Designing a nanobody against CutA

The target is the divalent-cation tolerance protein CutA from Sphingomonas.

Target sequence: MIALVQVTFPDRETAERIGRAAVEARLAACCNLLGQCRSIYRWRNEVETADEVVAQFKTSSIRARRLVEHLTALHPYELPAIETWEAAAAPAVEEWVALETS

Starting nanobody, numbered sequentially along its chain: EVQLVESGGGVVQPGGSLRLSCAASGFALRNYVVYWYRQAAGIERELIASINSRGQTFYVDSVKGRFTISRDNSENTMYLQMNSLRAEDTGLYYCAAGKIRLSPSDTSNDFYWGQGTLVTVSS

The two are predicted to dock like this:
Amino acid sequence: MIALVQVTFPDRETAERIGRAAVEARLAACCNLLGQCRSIYRWRNEVETADEVVAQFKTSSIRARRLVEHLTALHPYELPAIETWEAAAAPAVEEWVALETS
Amino acid sequence: EVQLVESGGGVVQPGGSLRLSCAASGFALRNYVVYWYRQAAGIERELIASINSRGQTFYVDSVKGRFTISRDNSENTMYLQMNSLRAEDTGLYYCAAGKIRLSPSDTSNDFYWGQGTLVTVSS
């Protein structure tokens, strides 16, 4: 099993800066920038829209909490949406993720 | 004018301590996420610590337990306390600040860098 962590950012430059820092710190094996999305959300009793960039990280289960701490502490949003779940992966992918996050 | 100015760098022996300061002018630091980066010779700048407006901190493993990031919003200054310094801590230290956004629709994208202060750990 590996852990997937997903978070949205206000723009690509922010996603790249924070994503790069996570990989360099060995908190994630990779950061995939999945592309731009149009977000529709309720904020302060109003429905708003904005363009965001979606980032998905592959990490080990033992590093997932540390990765979330990294994303939370660095994120420019007051309340960033950060989601984590476990996923099955090919054995070679699990080994690679474990190696790069050790 | 908007500025971040680092100070407190210098030469120190292994095992020693230094306190870096980063003074902000032209904006209120309380509205920003605050970062410290370092750059060793021949290596790209790396994030080493951060603190957000709620006081949540992050440290890379190589400095955790030895370095402490803090901020004093009333003096518009942030700090990096560096203890138990090692030769591999030698490098240029940069502070940075990124504007906090209240929602995804906030279009403010201010991100500021300091000029760097040199820390040399040698015997």

All structures and binding effects here are computed, and it would take experiments to confirm them.

Variant 1. What do the nanobody substitutions N31->D in CDR1 and P104->R in CDR3 do together?

Result: The predicted effect is positive, and this variant becomes the baseline, the design against which the next is compared. R104 keeps proline's packing against target Y41, E52 and Y77, adding a salt bridge to E52 and a hydrogen bond to the L79 backbone. Nearby, binder S103 leaves target W43, and binder S105 loses its side-chain bond to target Y41. Position 31 makes no lasting contact either way, so arginine is the likelier contributor, though it is not isolated here.

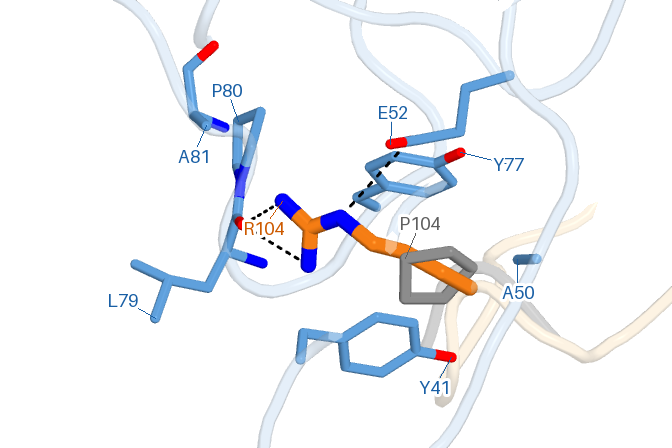
P104->R, with the old side chain gray, the new one orange, and target residues including Y41, E52, Y77 and L79 blue. The close-ups each come from a single predicted structure, whose polar contacts are dashed; the discussion ignores those that don't recur across predictions.

Variant 2. How does I100->Q in CDR3 fare?

Result: It is a far poorer predicted binder and is dropped. Isoleucine rests against target E78, whereas glutamine hydrogen-bonds to the target backbone at H75, P76 and Y77. Meanwhile, binder S50 and N52 lose their contacts with target T72, A73 and L74. The new bonds may come at the expense of the fit of CDR2.

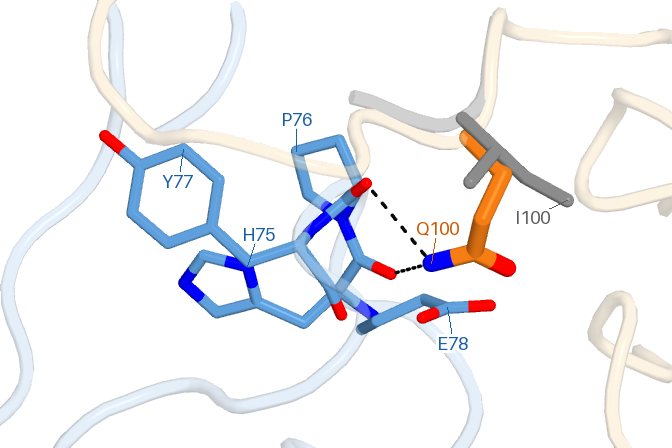
I100->Q beside target H75, P76, Y77 and E78.

Variant 3. What happens with N109->L in CDR3?

Result: This is predicted to diminish binding, so N109 stays. Leucine touches target D11 but cannot replace asparagine's hydrogen bond to it. Binder R101 also loses its salt bridge to D11, and binder S50 its contact with target L74. A nonpolar group is probably a poor neighbor for this carboxylate.

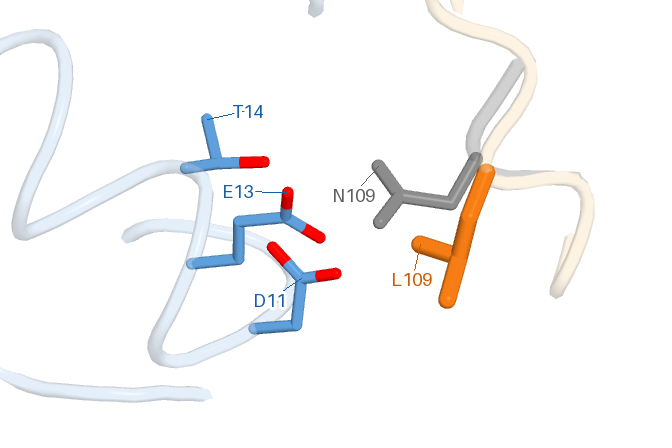
N109->L near target D11, E13 and T14.

Variant 4. What about N109->Y at the same position?

Result: By the model, this variant is much less likely to bind, and N109 stays again. The hydrogen bond to target D11 gives way to one with target R17. Binder V33 and S50 come off target L74, and binder F58 off target L27, suggesting that accommodating the large ring disturbs distant packing.

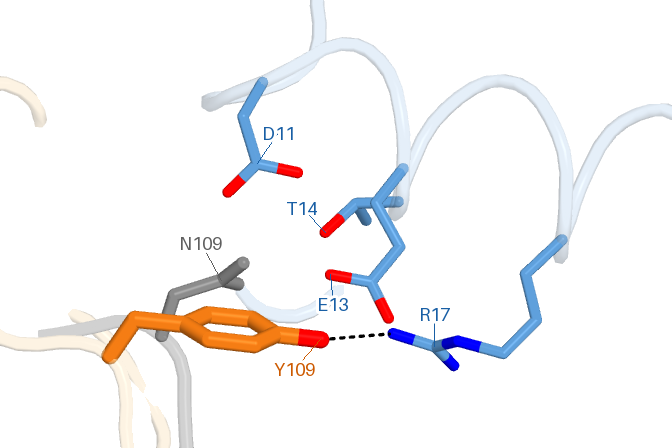
N109->Y near target D11, E13, T14 and R17.

Variant 5. What does R104->S do in CDR3?

Result: The predicted effect is strongly negative, and R104 is retained. The model cannot place this variant reliably, so its contacts are unknown. Serine is short and uncharged, and presumably cannot replace arginine's packing on target Y41 and Y77 or its salt bridge to E52.

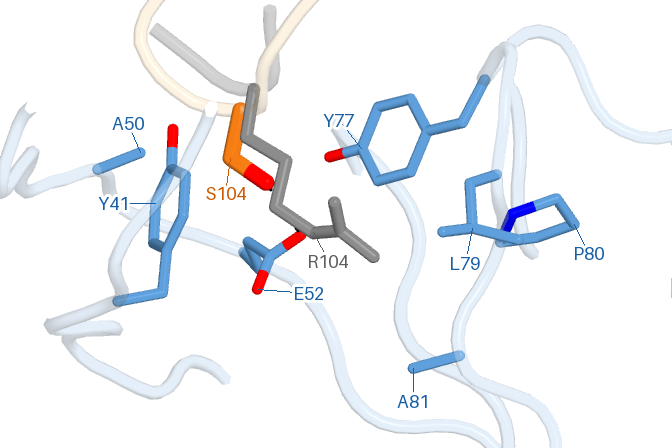
R104->S with target residues including Y41, E52, Y77 and L79.

Variant 6. How do S50->L in CDR2 and R101->Y and N109->R in CDR3 fare together?

Result: Predicted binding falls sharply, and none is kept. In the baseline, S50 touches target L74, while R101 and N109 both engage target D11. No trustworthy arrangement emerges for the new complex, so contacts cannot show which substitution does the damage.

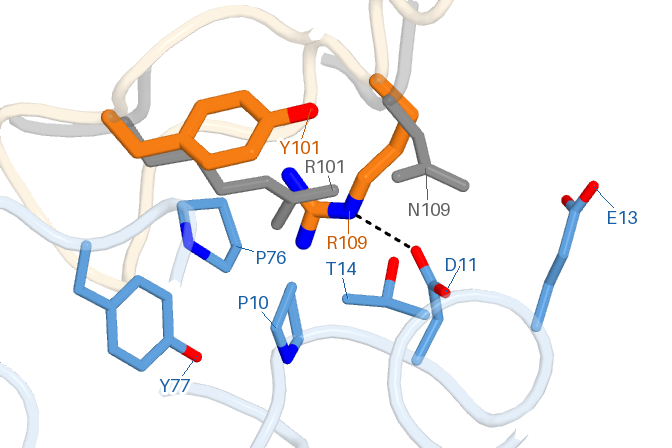
R101->Y and N109->R with target residues including P10, D11, P76 and Y77.

Variant 7. What is the effect of R101->L alone?

Result: It is predicted to boost binding and joins the baseline. Leucine gives up the salt bridge to target D11 and the backbone bond to E78. It keeps the backbone bond to target P76 and the packing on P10 and Y77, and now leans on P76 too. These rings plausibly suit a nonpolar side chain.

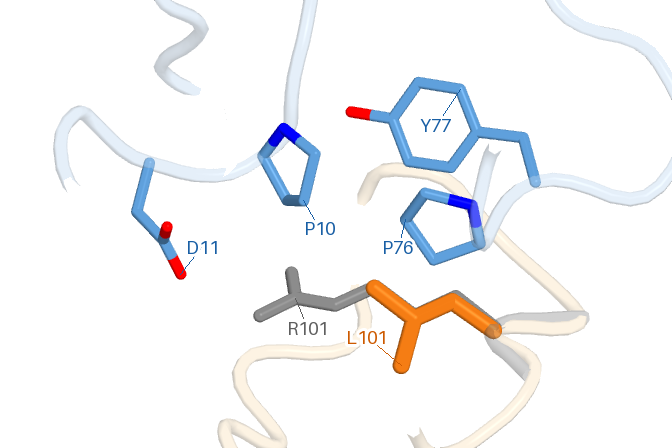
R101->L among target P10, D11, P76 and Y77.

Variant 8. What follows from G98->D in CDR3?

Result: This is a better predicted binder and the new baseline. Glycine has no stable contact, whereas aspartate forms a salt bridge with target R17. That pairing of opposite charges probably explains the gain, even though binder L101 stops packing against target P76.

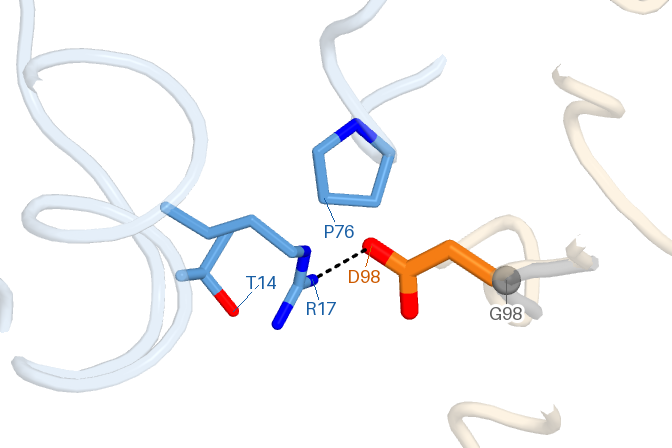
G98->D near target T14, R17 and P76.

Variant 9. With D98 in place, what does the reversal L101->R do?

Result: The predicted effect is about neutral, so L101 stays. Arginine recovers the salt bridge to target D11 and the backbone bond to E78, and both it and binder D98 pack against target P76. The contacts do not clearly explain why leucine's earlier advantage disappears; the preference seems to depend on the surrounding residues.

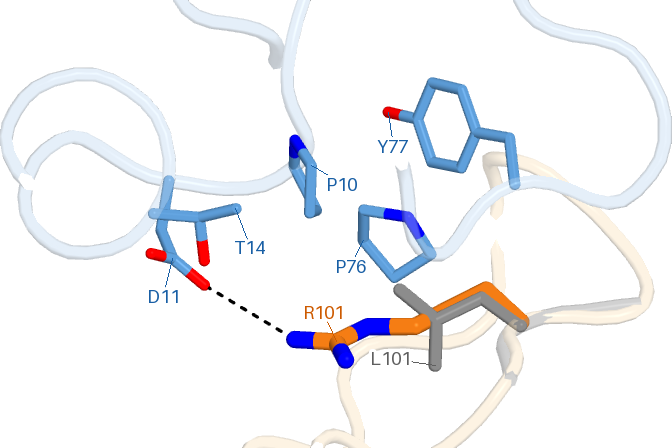
L101->R among target P10, D11, T14, P76 and Y77.

Variant 10. What happens when Q56->I in CDR2 accompanies R104->P in CDR3?

Result: The model rates binding as less likely, and both are dropped. Isoleucine settles against target T72, which glutamine only grazes, and binder S103 regains target W43. Proline preserves the packing at 104 but loses the salt bridge to target E52 and the bond to the L79 backbone. Taken with variants 1 and 5, this suggests that arginine's polar contacts matter, though I56 is not tested separately.

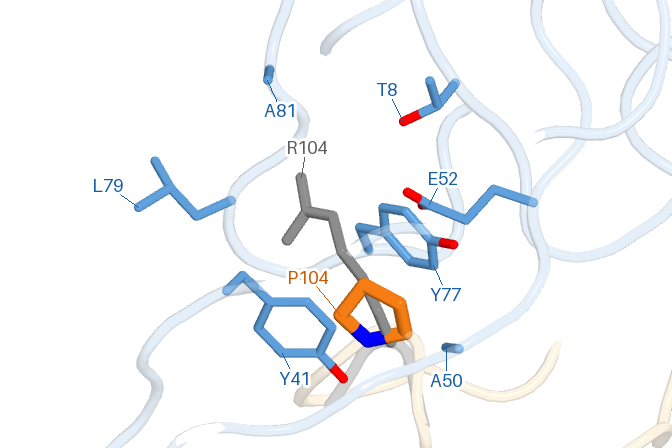
R104->P with target residues including Y41, E52, Y77 and L79.

Variant 11. How do Y35->N in CDR1, F58->V in CDR2 and S103->D in CDR3 combine?

Result: Predicted binding is essentially unchanged, and the baseline stands. N35 loses tyrosine's hydrogen bond and most of its contact with target L74. V58 reaches only target H70 and A73, where phenylalanine spans L27, R66, E69, H70 and L74. D103 keeps a bond to target Y41 and touches W43, but puts negative charge beside E48. Elsewhere, binder N52 loses its bond to target T72, while binder S53 and I100 gain contacts with target E78 and binder N109 with target D11. Gains and losses may cancel.

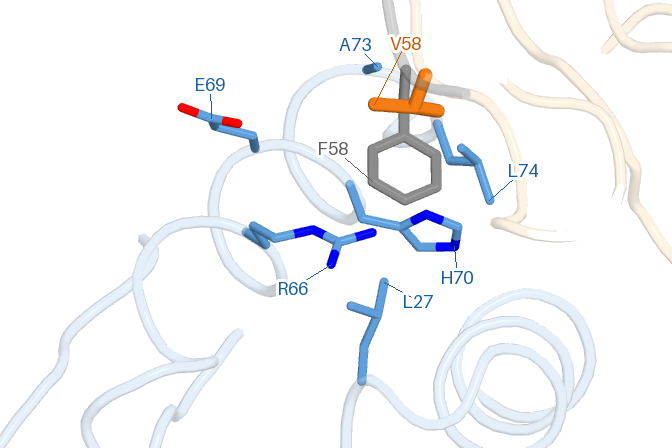
F58->V facing target L27, R66, E69, H70, A73 and L74.

Variant 12. What does L102->R do in CDR3?

Result: It is about as likely to bind, by the model, so L102 stays. Arginine keeps the backbone hydrogen bond to target W43 and the packing on E78, and adds a salt bridge to E78. The cost of drawing charged groups out of water may offset that attraction.

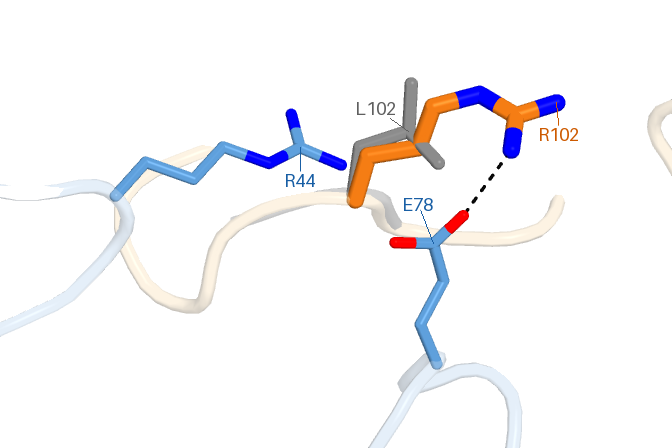
L102->R beside target R44 and E78.

Variant 13. What comes of Y59->H in CDR2 together with L101->R and L102->R?

Result: The combination is predicted to boost binding, and all three enter the baseline. R101 adds a salt bridge to target D11 and a backbone bond to E78, while R102 trades packing on E78 for a salt bridge. H59 keeps tyrosine's backbone bond to target R66, and binder S50 gains a hydrogen bond to the target A73 backbone. Each arginine is neutral alone and histidine is not tested alone, so no single substitution can take the credit.

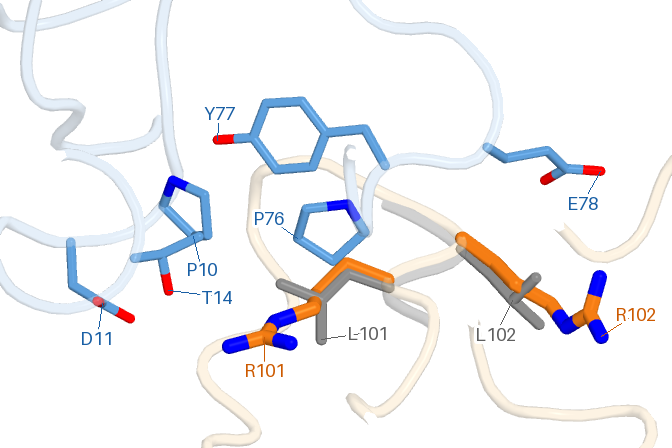
L101->R and L102->R with target residues including D11, P76, Y77 and E78.

Variant 14. How does N52->E in CDR2 fare with S103->T and F111->Q in CDR3?

Result: This is a much poorer predicted binder and is set aside. E52 still touches target A73 but loses asparagine's hydrogen bond to the T72 backbone. Q111 hardly reaches target R17, against which phenylalanine lies. T103 preserves serine's bonds to target Y41 and E48, so the other two substitutions are the likelier causes.

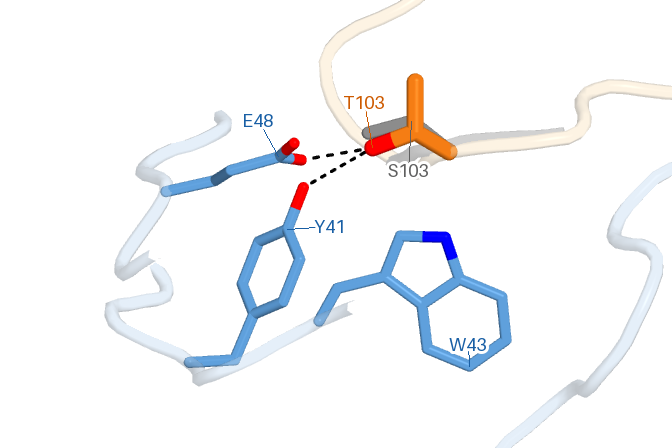
S103->T beside target Y41, W43 and E48.

Variant 15. What if N52->E comes with R101->L and R102->L instead?

Result: The predicted effect is again strongly negative, and the baseline holds. The bond to the target T72 backbone disappears, as do the salt bridges to target D11 and E78. Both leucines are tolerated in an earlier baseline, so suspicion falls on E52, though it is never isolated. Unlike asparagine, a charged glutamate side chain cannot donate a hydrogen bond to a backbone carbonyl.

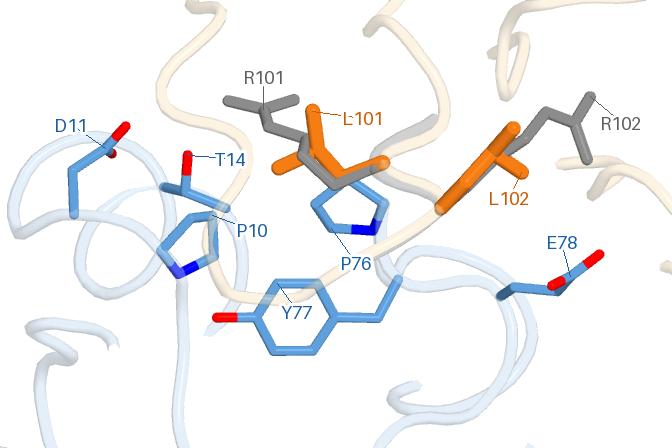
R101->L and R102->L with target residues including P10, D11, Y77 and E78.

Variant 16. What do V33->M in CDR1 and S105->Y in CDR3 do together?

Result: They are predicted to diminish binding greatly, and neither is kept. Methionine extends valine's contact with target L74 to H75 and P76. Tyrosine loses serine's hydrogen bonds to target Y41 and E48 and merely skims that surface. Those lost bonds are a plausible cause, but added bulk at either site could contribute.

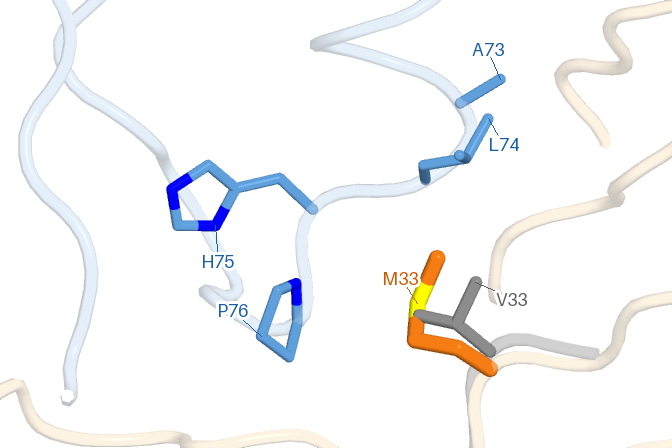
V33->M against target A73, L74, H75 and P76.

Variant 17. What is the effect of K99->M in CDR3?

Result: Predicted binding hardly moves, and K99 stays. Both side chains only brush target P76, so there is probably little interaction to gain or lose.

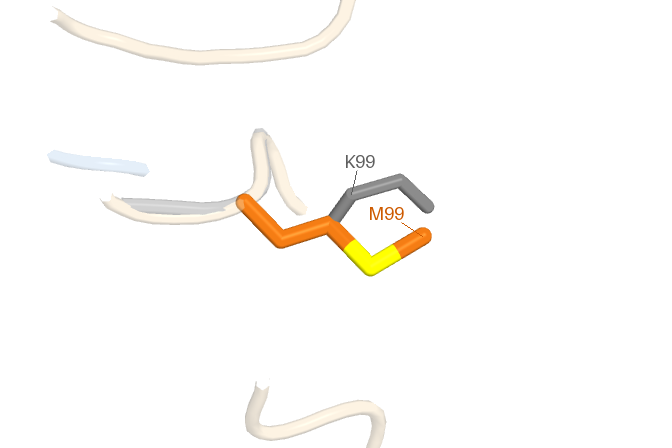
K99->M, with no target residue close enough to be drawn.

The best design overall is variant 13, a far better predicted binder than the starting nanobody, with a confidently modelled interface. It carries N31->D, Y59->H, G98->D, L102->R and P104->R, with position 101 back at its original arginine.

Final sequence: EVQLVESGGGVVQPGGSLRLSCAASGFALRDYVVYWYRQAAGIERELIASINSRGQTFHVDSVKGRFTISRDNSENTMYLQMNSLRAEDTGLYYCAADKIRRSRSDTSNDFYWGQGTLVTVSS

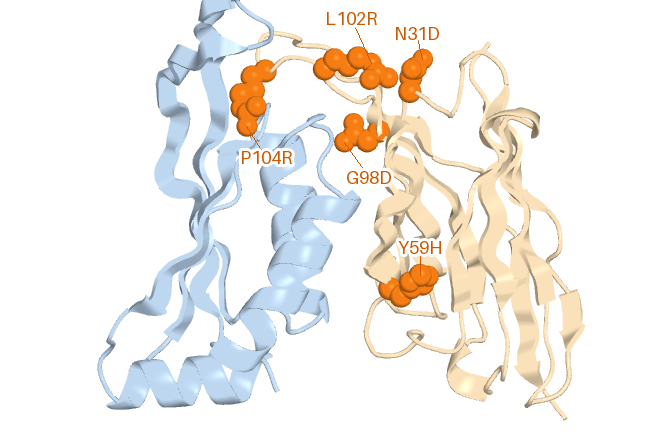
The whole final complex, with the target pale blue, the binder pale orange and the side chains that differ from the start as orange spheres.

Against CutA, the predictions favor a CDR3 that combines packing with complementary charges. The clearest preferences are arginine at 104, lying against target Y41 and Y77 while pairing with E52, and aspartate at 98, facing target R17. Binder positions 101 and 102 hydrogen-bond through their backbones and accept leucine or arginine; the best design has arginines facing target D11 and E78, alongside binder H59. Small polar side chains at 103 and 105 appear to suit target Y41 and E48.

Outside CDR3, the favored design surrounds target L74 with binder V33, Y35, L47, S50 and F58, a largely nonpolar group, although smaller residues at 35 and 58 are tolerated in one combination. Binder N52 bonds to the target T72 backbone, and binder D61 pairs with target R63 and R66. The predictions argue against serine at binder position 104, glutamine at 100, and leucine or tyrosine at 109. With less certainty, because they come in combinations, they also disfavor proline at 104, glutamate at 52, glutamine at 111 and extra bulk at 33 or 105.